Side-chain swaps in a minibinder against a DUF4352 protein

The target was a DUF4352 domain-containing protein from Listeriaceae.

Target sequence: MKRFKWIPLLLLAVFCITACTNEADVIKEPQQVQASFPEDNKVNVASLDMTVGEVTDANKDIPVGDKLGNNKLVKLDVTLKNTTEYGIPIASSTFRILDSSGKYHRNYAMEDELGQIISGGEVLEGMIYFAIPKERTIEKVIYEDTTRSAYQEWRVEK

Starting minibinder: DDDDEFQRLLFKAVLEKNDKEILEILLSKVKRVKDLSIDQLRILYDAVKILKNSTNDEKIKEKLKDALEIVYKAKNKKREEEEEEEEQ

This is the structural model for those sequences.
Amino acid sequence: MKRFKWIPLLLLAVFCITACTNEADVIKEPQQVQASFPEDNKVNVASLDMTVGEVTDANKDIPVGDKLGNNKLVKLDVTLKNTTEYGIPIASSTFRILDSSGKYHRNYAMEDELGQIISGGEVLEGMIYFAIPKERTIEKVIYEDTTRSAYQEWRVEK
Amino acid sequence: DDDDEFQRLLFKAVLEKNDKEILEILLSKVKRVKDLSIDQLRILYDAVKILKNSTNDEKIKEKLKDALEIVYKAKNKKREEEEEEEEQ
């Protein structure tokens, strides 16, 4: 059995704040919203309770030296709860988006992107980044992990 | 398929083996990044990141930071090579 890593319970404190519109942690700095999802966007898939947050502008986070050309960088906030007693590894590469032109985009790897083991019963908040052409919009978020027989879509709120 | 088996192998190792054993497995793959497909490099990158974020051993974490950079550069190089070929 792999040892569970220390996952800071401080993430639970951030989770408890989601009912407040003036929350100081996540929304202190204005972020340009690129996509929103319905309020009932929480689903259970493959033993994870998943909630997708808004997709927001992340162009200021582009690493020095990275060139995106005609693409913009966006980030998706997600909240995951492991509903089992055992650890579940989660990775950003299991998420994709569908853009307004019908093209799928894999995650854009970032140092602080989602990627860790969620201990049994724990909640994890994370970010996933995508690079898409500047003129396009986001239509769906897709979670797919065939090794766990998992698939879920979230459609952008119109 | 082959990429699903590669992911299953690495993620199972991360869950089941102690950090030192997993580090050895991951570093053996990192030494051979030129032999990996773009999809295998993505999976390796994920496994290295998962262990880096999960380990409490600072020496292992530092080695994983170095490994993560190596895999990142290899991923980007293969992506750029594919894009250049499509444009020609």

Every structure here was computed, and every statement about binding was inferred from those models rather than measured.

The first mutant, L15M/L51E, was made from the starting design, which served as the template, meaning the best design so far. Leu15, in the binder's first helix, had packed against target Pro89 and Ile117, while Leu51 in the third helix had no steady contact. The pair was predicted to be harmful. Neither new residue held the target, and the binder shifted, bringing its Asn76 to target Asp66 and its Arg79 to Tyr108. Flexible methionine may have fitted the nonpolar patch less well than leucine, although the new charge at position 51 could also have been responsible.

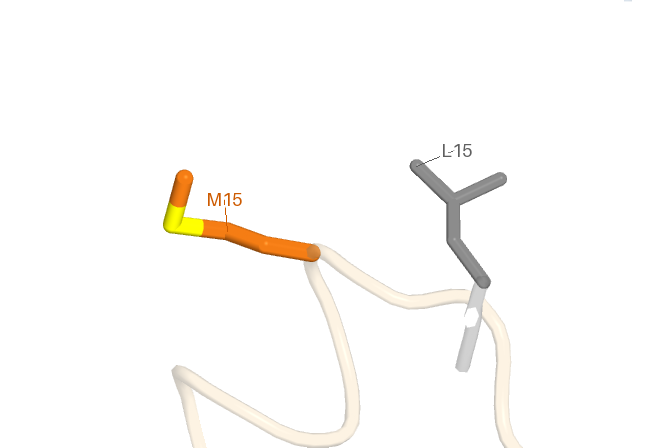
L15M, with the old binder laid onto the new pose and no target residue near enough to draw; close-ups show old side chains in gray, new ones in orange and target residues in blue. Only one of the repeated predictions is pictured each time, with dashes for its possible hydrogen bonds; a bond that most other predictions lack is treated as absent in the text.

In D4N/K17R, the first-helix residue Asp4 had been hydrogen bonded to target Thr146, and the loop residue Lys17 had made no lasting contact. This mutant was a poorer predicted binder than the template. Neither replacement engaged the target, and the pose moved, again bringing binder Asn76 and Arg79 to Asp66 and Tyr108. The lost hydrogen bond was a possible cause, but its effect could not be separated from that of the loop swap.

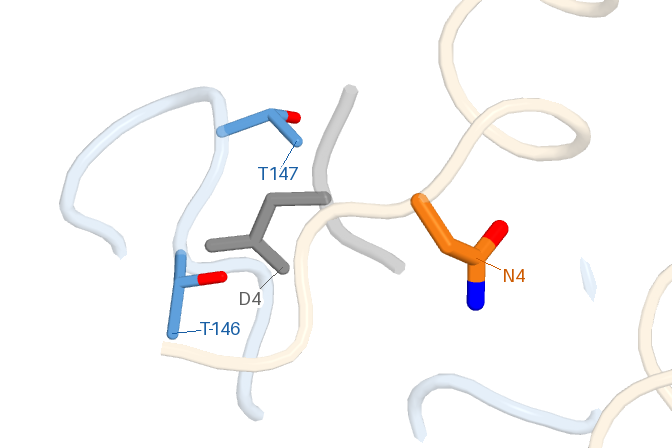
D4N beside target Thr146 and Thr147.

K17S/I50N changed the same loop position along with Ile50, which had lain in the third helix against target Gly115, Gln116 and Ile117. The prediction was that these swaps were harmful. Ser17 made no steady contact. In a shifted pose, Asn50 packed on Gln116 and formed hydrogen bonds to the backbone of Gln116 and Ile117. Such bonds come at the cost of stripping water from both partners, so they probably failed to repay the loss of isoleucine's nonpolar surface.

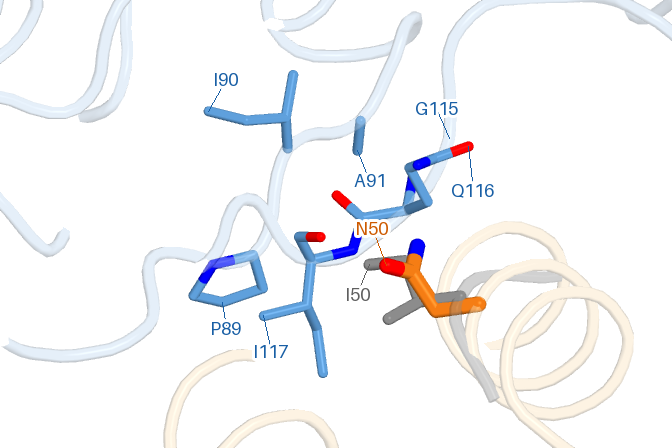
I50N among target Pro89, Ala91, Gly115, Gln116 and Ile117.

S54P replaced a third-helix serine that had only grazed target Gln116 and Ile117. The result was a much poorer predicted binder. Pro54 had no stable contact, and as the binder moved, its Lys49 lost packing on Gly115 and its Ile50 lost Ile117, although its Phe11 reached Thr147. Proline has a constrained backbone and no amide hydrogen to donate, so it likely distorted the helix that presented those neighbours.

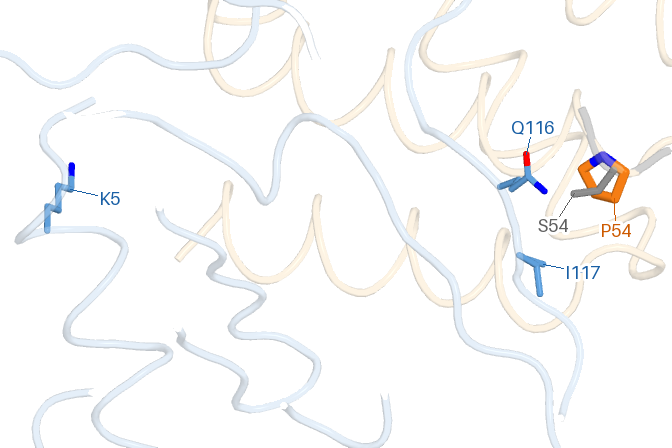
S54P with target Lys5, Gln116 and Ile117.

T55W/K75Y put aromatic rings at Thr55, a loop residue with no steady target partner, and Lys75, which had brushed target Ala109 from the fourth helix. Together they were predicted to be harmless, leaving the design about level with the template. Tyr75 packed on Ala109, while Trp55 found no partner. The pose changed, and binder Arg42 traded an unfavorable closeness to target Arg106 for a salt bridge with Glu113. The contacts did not explain why these apparent gains brought no benefit, and the swaps were not kept.

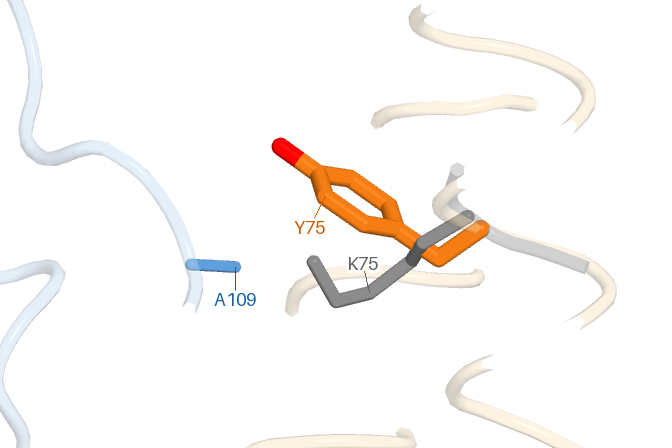
K75Y next to target Ala109, with the old binder laid onto the new pose.

L15W/I50G altered both Leu15, which had rested on target Pro89 and Ile117, and Ile50, which had covered Gly115 through Ile117. This combination was predicted to be very harmful. The model no longer placed the binder reliably, so no new contacts could be read. Tryptophan may have been too bulky, while glycine removed a packing side chain and tends to loosen helices. Either could have spoiled the fit around Ile117.

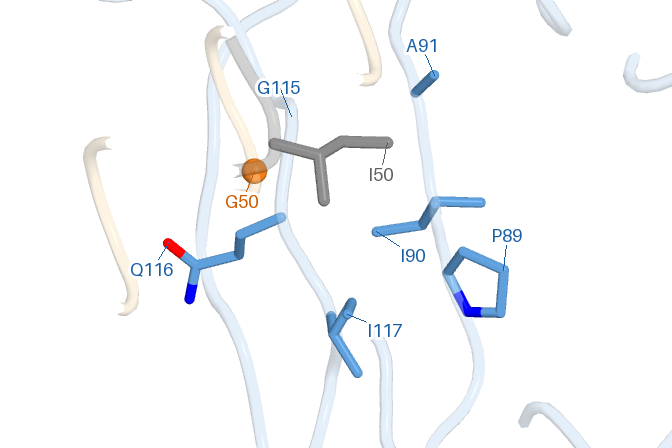
I50G facing target Pro89, Ala91 and Gly115 through Ile117.

Y45K/K49E concerned the middle of the third helix. Tyr45 had packed on target Ala109, and Lys49 had lain against Glu113 and Gly115 while hydrogen bonding to the backbone of Met110 and Glu111. A far poorer predicted binder emerged, with no dependable docking position. Glutamate cannot donate hydrogen bonds to backbone carbonyls as lysine does, and it would bring negative charge to an already acidic loop. Loss of the tyrosine ring may have added to the damage.

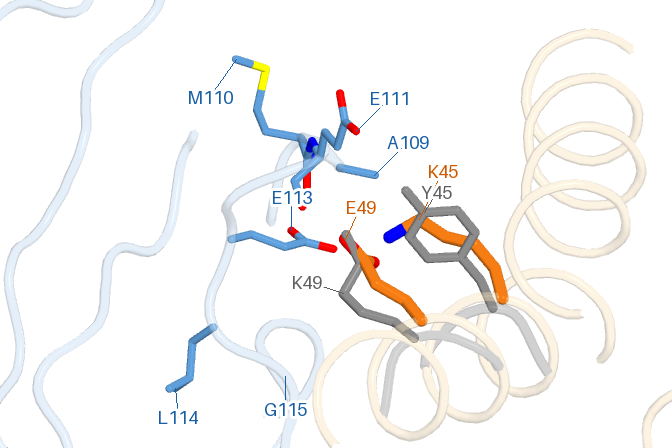
Y45K/K49E laid onto the earlier design's pose, near target Ala109, Met110, Glu111, Glu113 and Gly115.

D4Q/I50H returned to Asp4, the partner of target Thr146, and to Ile50 on the Gly115 to Ile117 stretch. These swaps were predicted to be severely harmful, and the binder's placement was too uncertain to assign contacts. Histidine's flat, polar ring was plausibly a bad substitute for a branched hydrocarbon. Asparagine, glycine and histidine at position 50 had now all accompanied losses, which suggested a need for nonpolar packing, though each had come with a second swap.

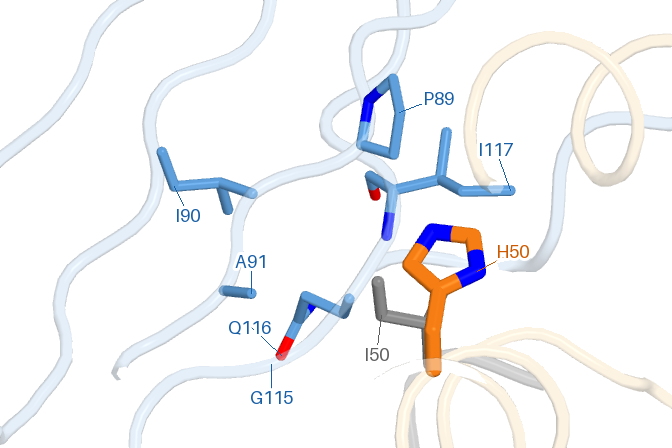
I50H laid onto the earlier design's pose, with target Pro89, Ala91 and Gly115 through Ile117.

D19V/I60A involved Asp19 in the second helix and Ile60 in the fourth, neither of which had steadily touched the target. The mutant was a better predicted binder and became the template. Val19 and Ala60 made no lasting contacts either, but binder Ile50 gained packing on target Pro89, while binder Lys49 lost its packing on Gly115. A small adjustment of the helical bundle might have been involved, but the contacts offered no clear explanation and no way to credit either swap alone.

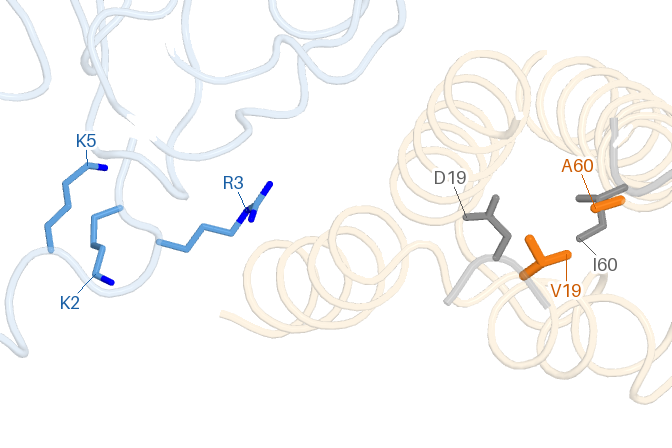
D19V/I60A, with target Lys2, Arg3 and Lys5 drawn.

On this new template, D4G/R79F replaced Asp4, which had bonded to target Thr146 and packed on Thr147, and Arg79, a fourth-helix residue without a steady partner. The pair was predicted to be helpful and was carried forward. Gly4 only skimmed Thr146, whereas Phe79 settled against Leu68, Asn71 and Ala131. In the shifted pose, binder Phe11 reached Ala91 and Asp39 reached Arg106. Binder Arg42 escaped its like-charge approach to Arg106 and bonded to the Asn107 backbone, although Lys49 gave up a salt bridge with Glu113. The ring's new, largely nonpolar seat was the likelier source of the gain, but it was not tested alone. The Asp4 hydrogen bond was evidently dispensable here, which cautioned against blaming the earlier losses on that position.

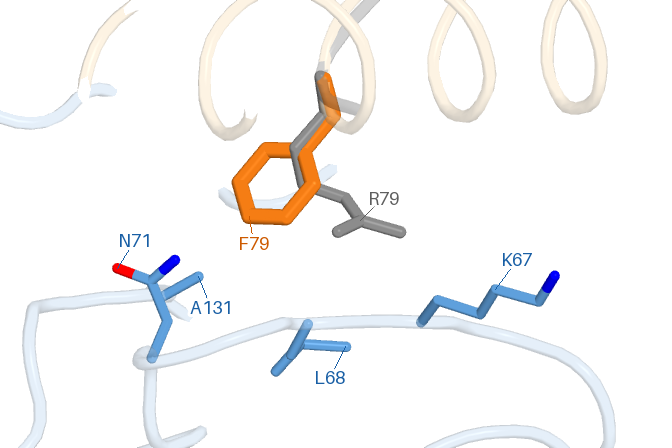
R79F with target Lys67, Leu68, Asn71 and Ala131, the old binder laid onto the new pose.

Q7F changed a first-helix glutamine that had made glancing contact with target Ser93, Thr94, Asp145 and Thr146. On its own, this swap was predicted to be highly harmful. Phe7 found no stable partner and the binder moved. Its Phe11 left Ala91, its Arg42 left Ala109, and its Tyr45 lost a hydrogen bond to the Glu111 backbone, where Lys49 gained one. A large nonpolar ring probably did not suit this polar corner, and the disturbance spread well beyond it.

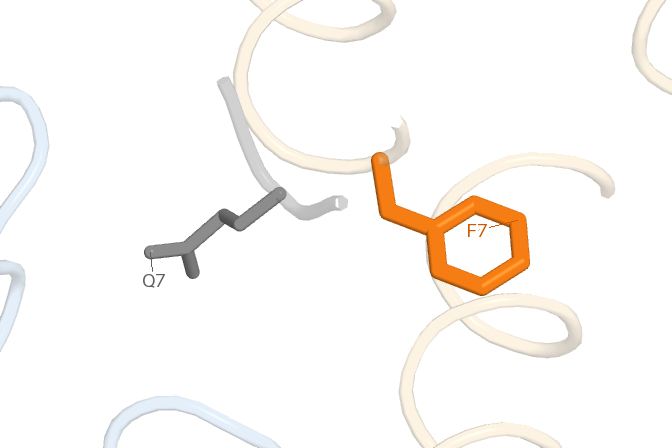
Q7F, with the old binder laid onto the new pose and no target residue within drawing range.

D1S swapped the binder's N-terminal aspartate, which had no regular contact with the target. It was predicted to be harmless, with no real gain, and the template stayed as it was. Ser1 was equally unengaged, as might be expected for a loose chain end.

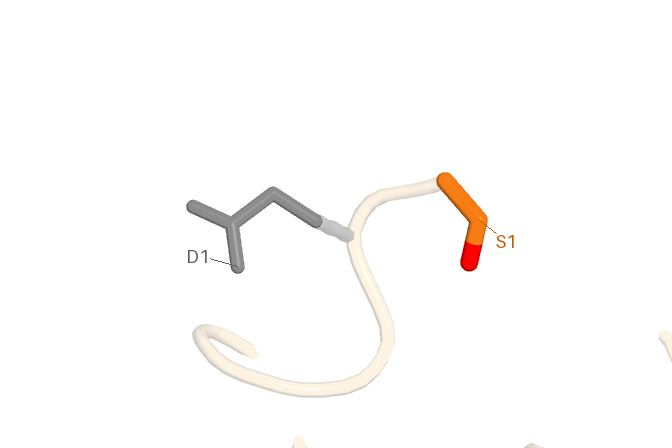
D1S, with the old binder laid onto the new pose and no target residue close enough to appear.

N53R lengthened a third-helix residue that had hydrogen bonded to the backbone of target Gly115. This gave a better predicted binder, which took over as the template. Arg53 kept the Gly115 bond and also reached the backbone of Glu111 and Glu113, while binder Asp46 lost some packing on Ser93. Arginine's reach and its hydrogen-donating guanidinium group likely suited the carbonyls along this loop, and its positive charge complemented the acidic surroundings. Here the gain could be assigned to a single swap.

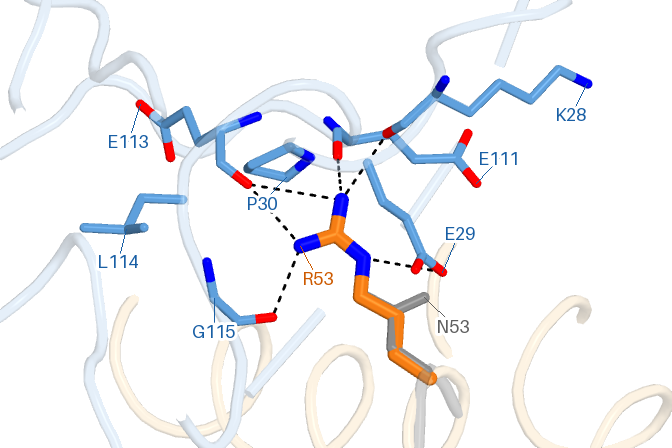
N53R with target Glu111, Glu113, Leu114 and Gly115, the old binder laid onto the new pose.

L10V shortened a first-helix leucine that had not been in steady contact with the target. The mutant was neither a better nor a poorer predicted binder to any clear degree, and it was not retained. Val10 also stayed clear of the interface, so the binder apparently tolerated a smaller nonpolar side chain there.

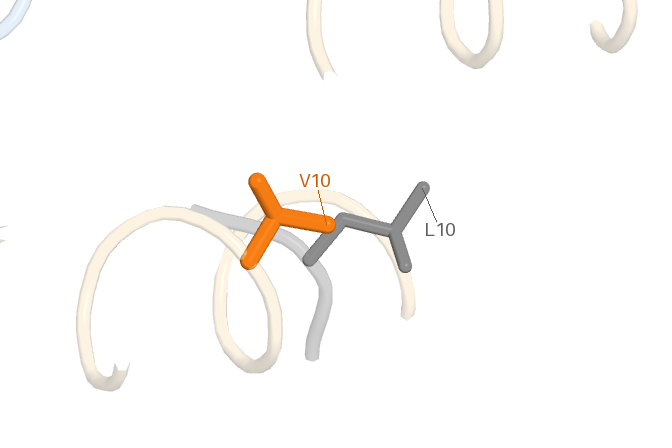
L10V, with no target residue near enough to be shown.

F6E put a charge in place of Phe6, another first-helix residue lacking a consistent target partner. The swap was predicted to be harmless but no improvement, so the template was unchanged. Glu6 did not engage the target, though the pose shifted and binder Arg8 lost its packing on Thr147. That peripheral contact seemed to contribute little.

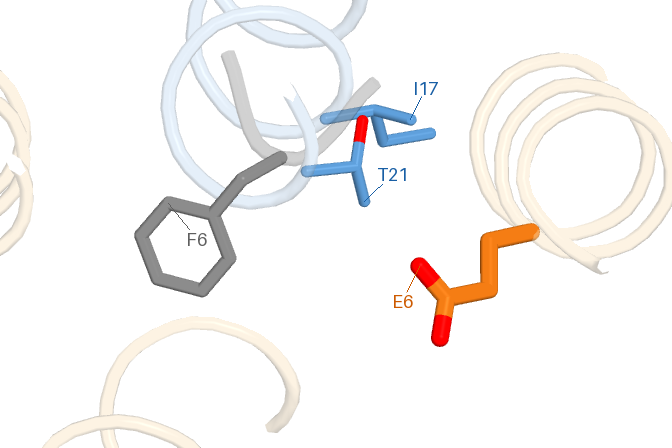
F6E with target Ile17 and Thr21, the old binder laid onto the new pose.

The best design overall carried D4G/D19V/N53R/I60A/R79F. It was a far better predicted binder than the starting design, and its interface was modelled with confidence.

Final minibinder: DDDGEFQRLLFKAVLEKNVKEILEILLSKVKRVKDLSIDQLRILYDAVKILKRSTNDEKAKEKLKDALEIVYKAKNKKFEEEEEEEEQ

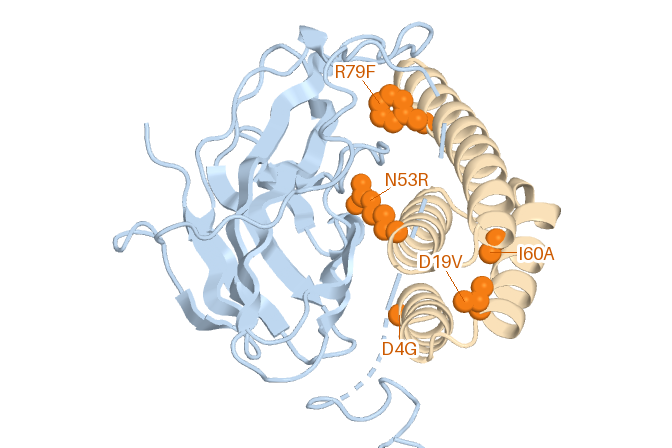
The whole final complex, with the target in pale blue, the binder in pale orange and side chains that differ from the start as orange spheres.

For this target, the predictions favored a binder whose third helix followed the stretch from Ala109 to Ile117. They favored long, positive hydrogen-bond donors at binder positions 49 and 53 for the backbone of the acidic loop, with Tyr45 packed alongside and Lys52 paired with target Glu111. Nonpolar side chains suited the adjoining patch, where binder Ile50 covered Ala91 and Gly115 through Ile117, Phe11 met Ala91, and Leu15 met Pro89. On the fourth helix, the favored design placed an aromatic ring at position 79 against target Leu68, Asn71 and Ala131. Its Tyr72 and Asn76 bonded to target Asp66, and its Asp39 paired with Arg106, although those positions were never varied.

The clearest things to avoid, by these predictions, were proline at binder position 54 and phenylalanine in place of the polar Gln7. Evidence from paired swaps also argued against an acid at position 49 together with loss of Tyr45, a polar residue or glycine at 50, and methionine or tryptophan at 15. Positions 1, 6 and 10 tolerated the swaps tried, with no predicted gain in binding.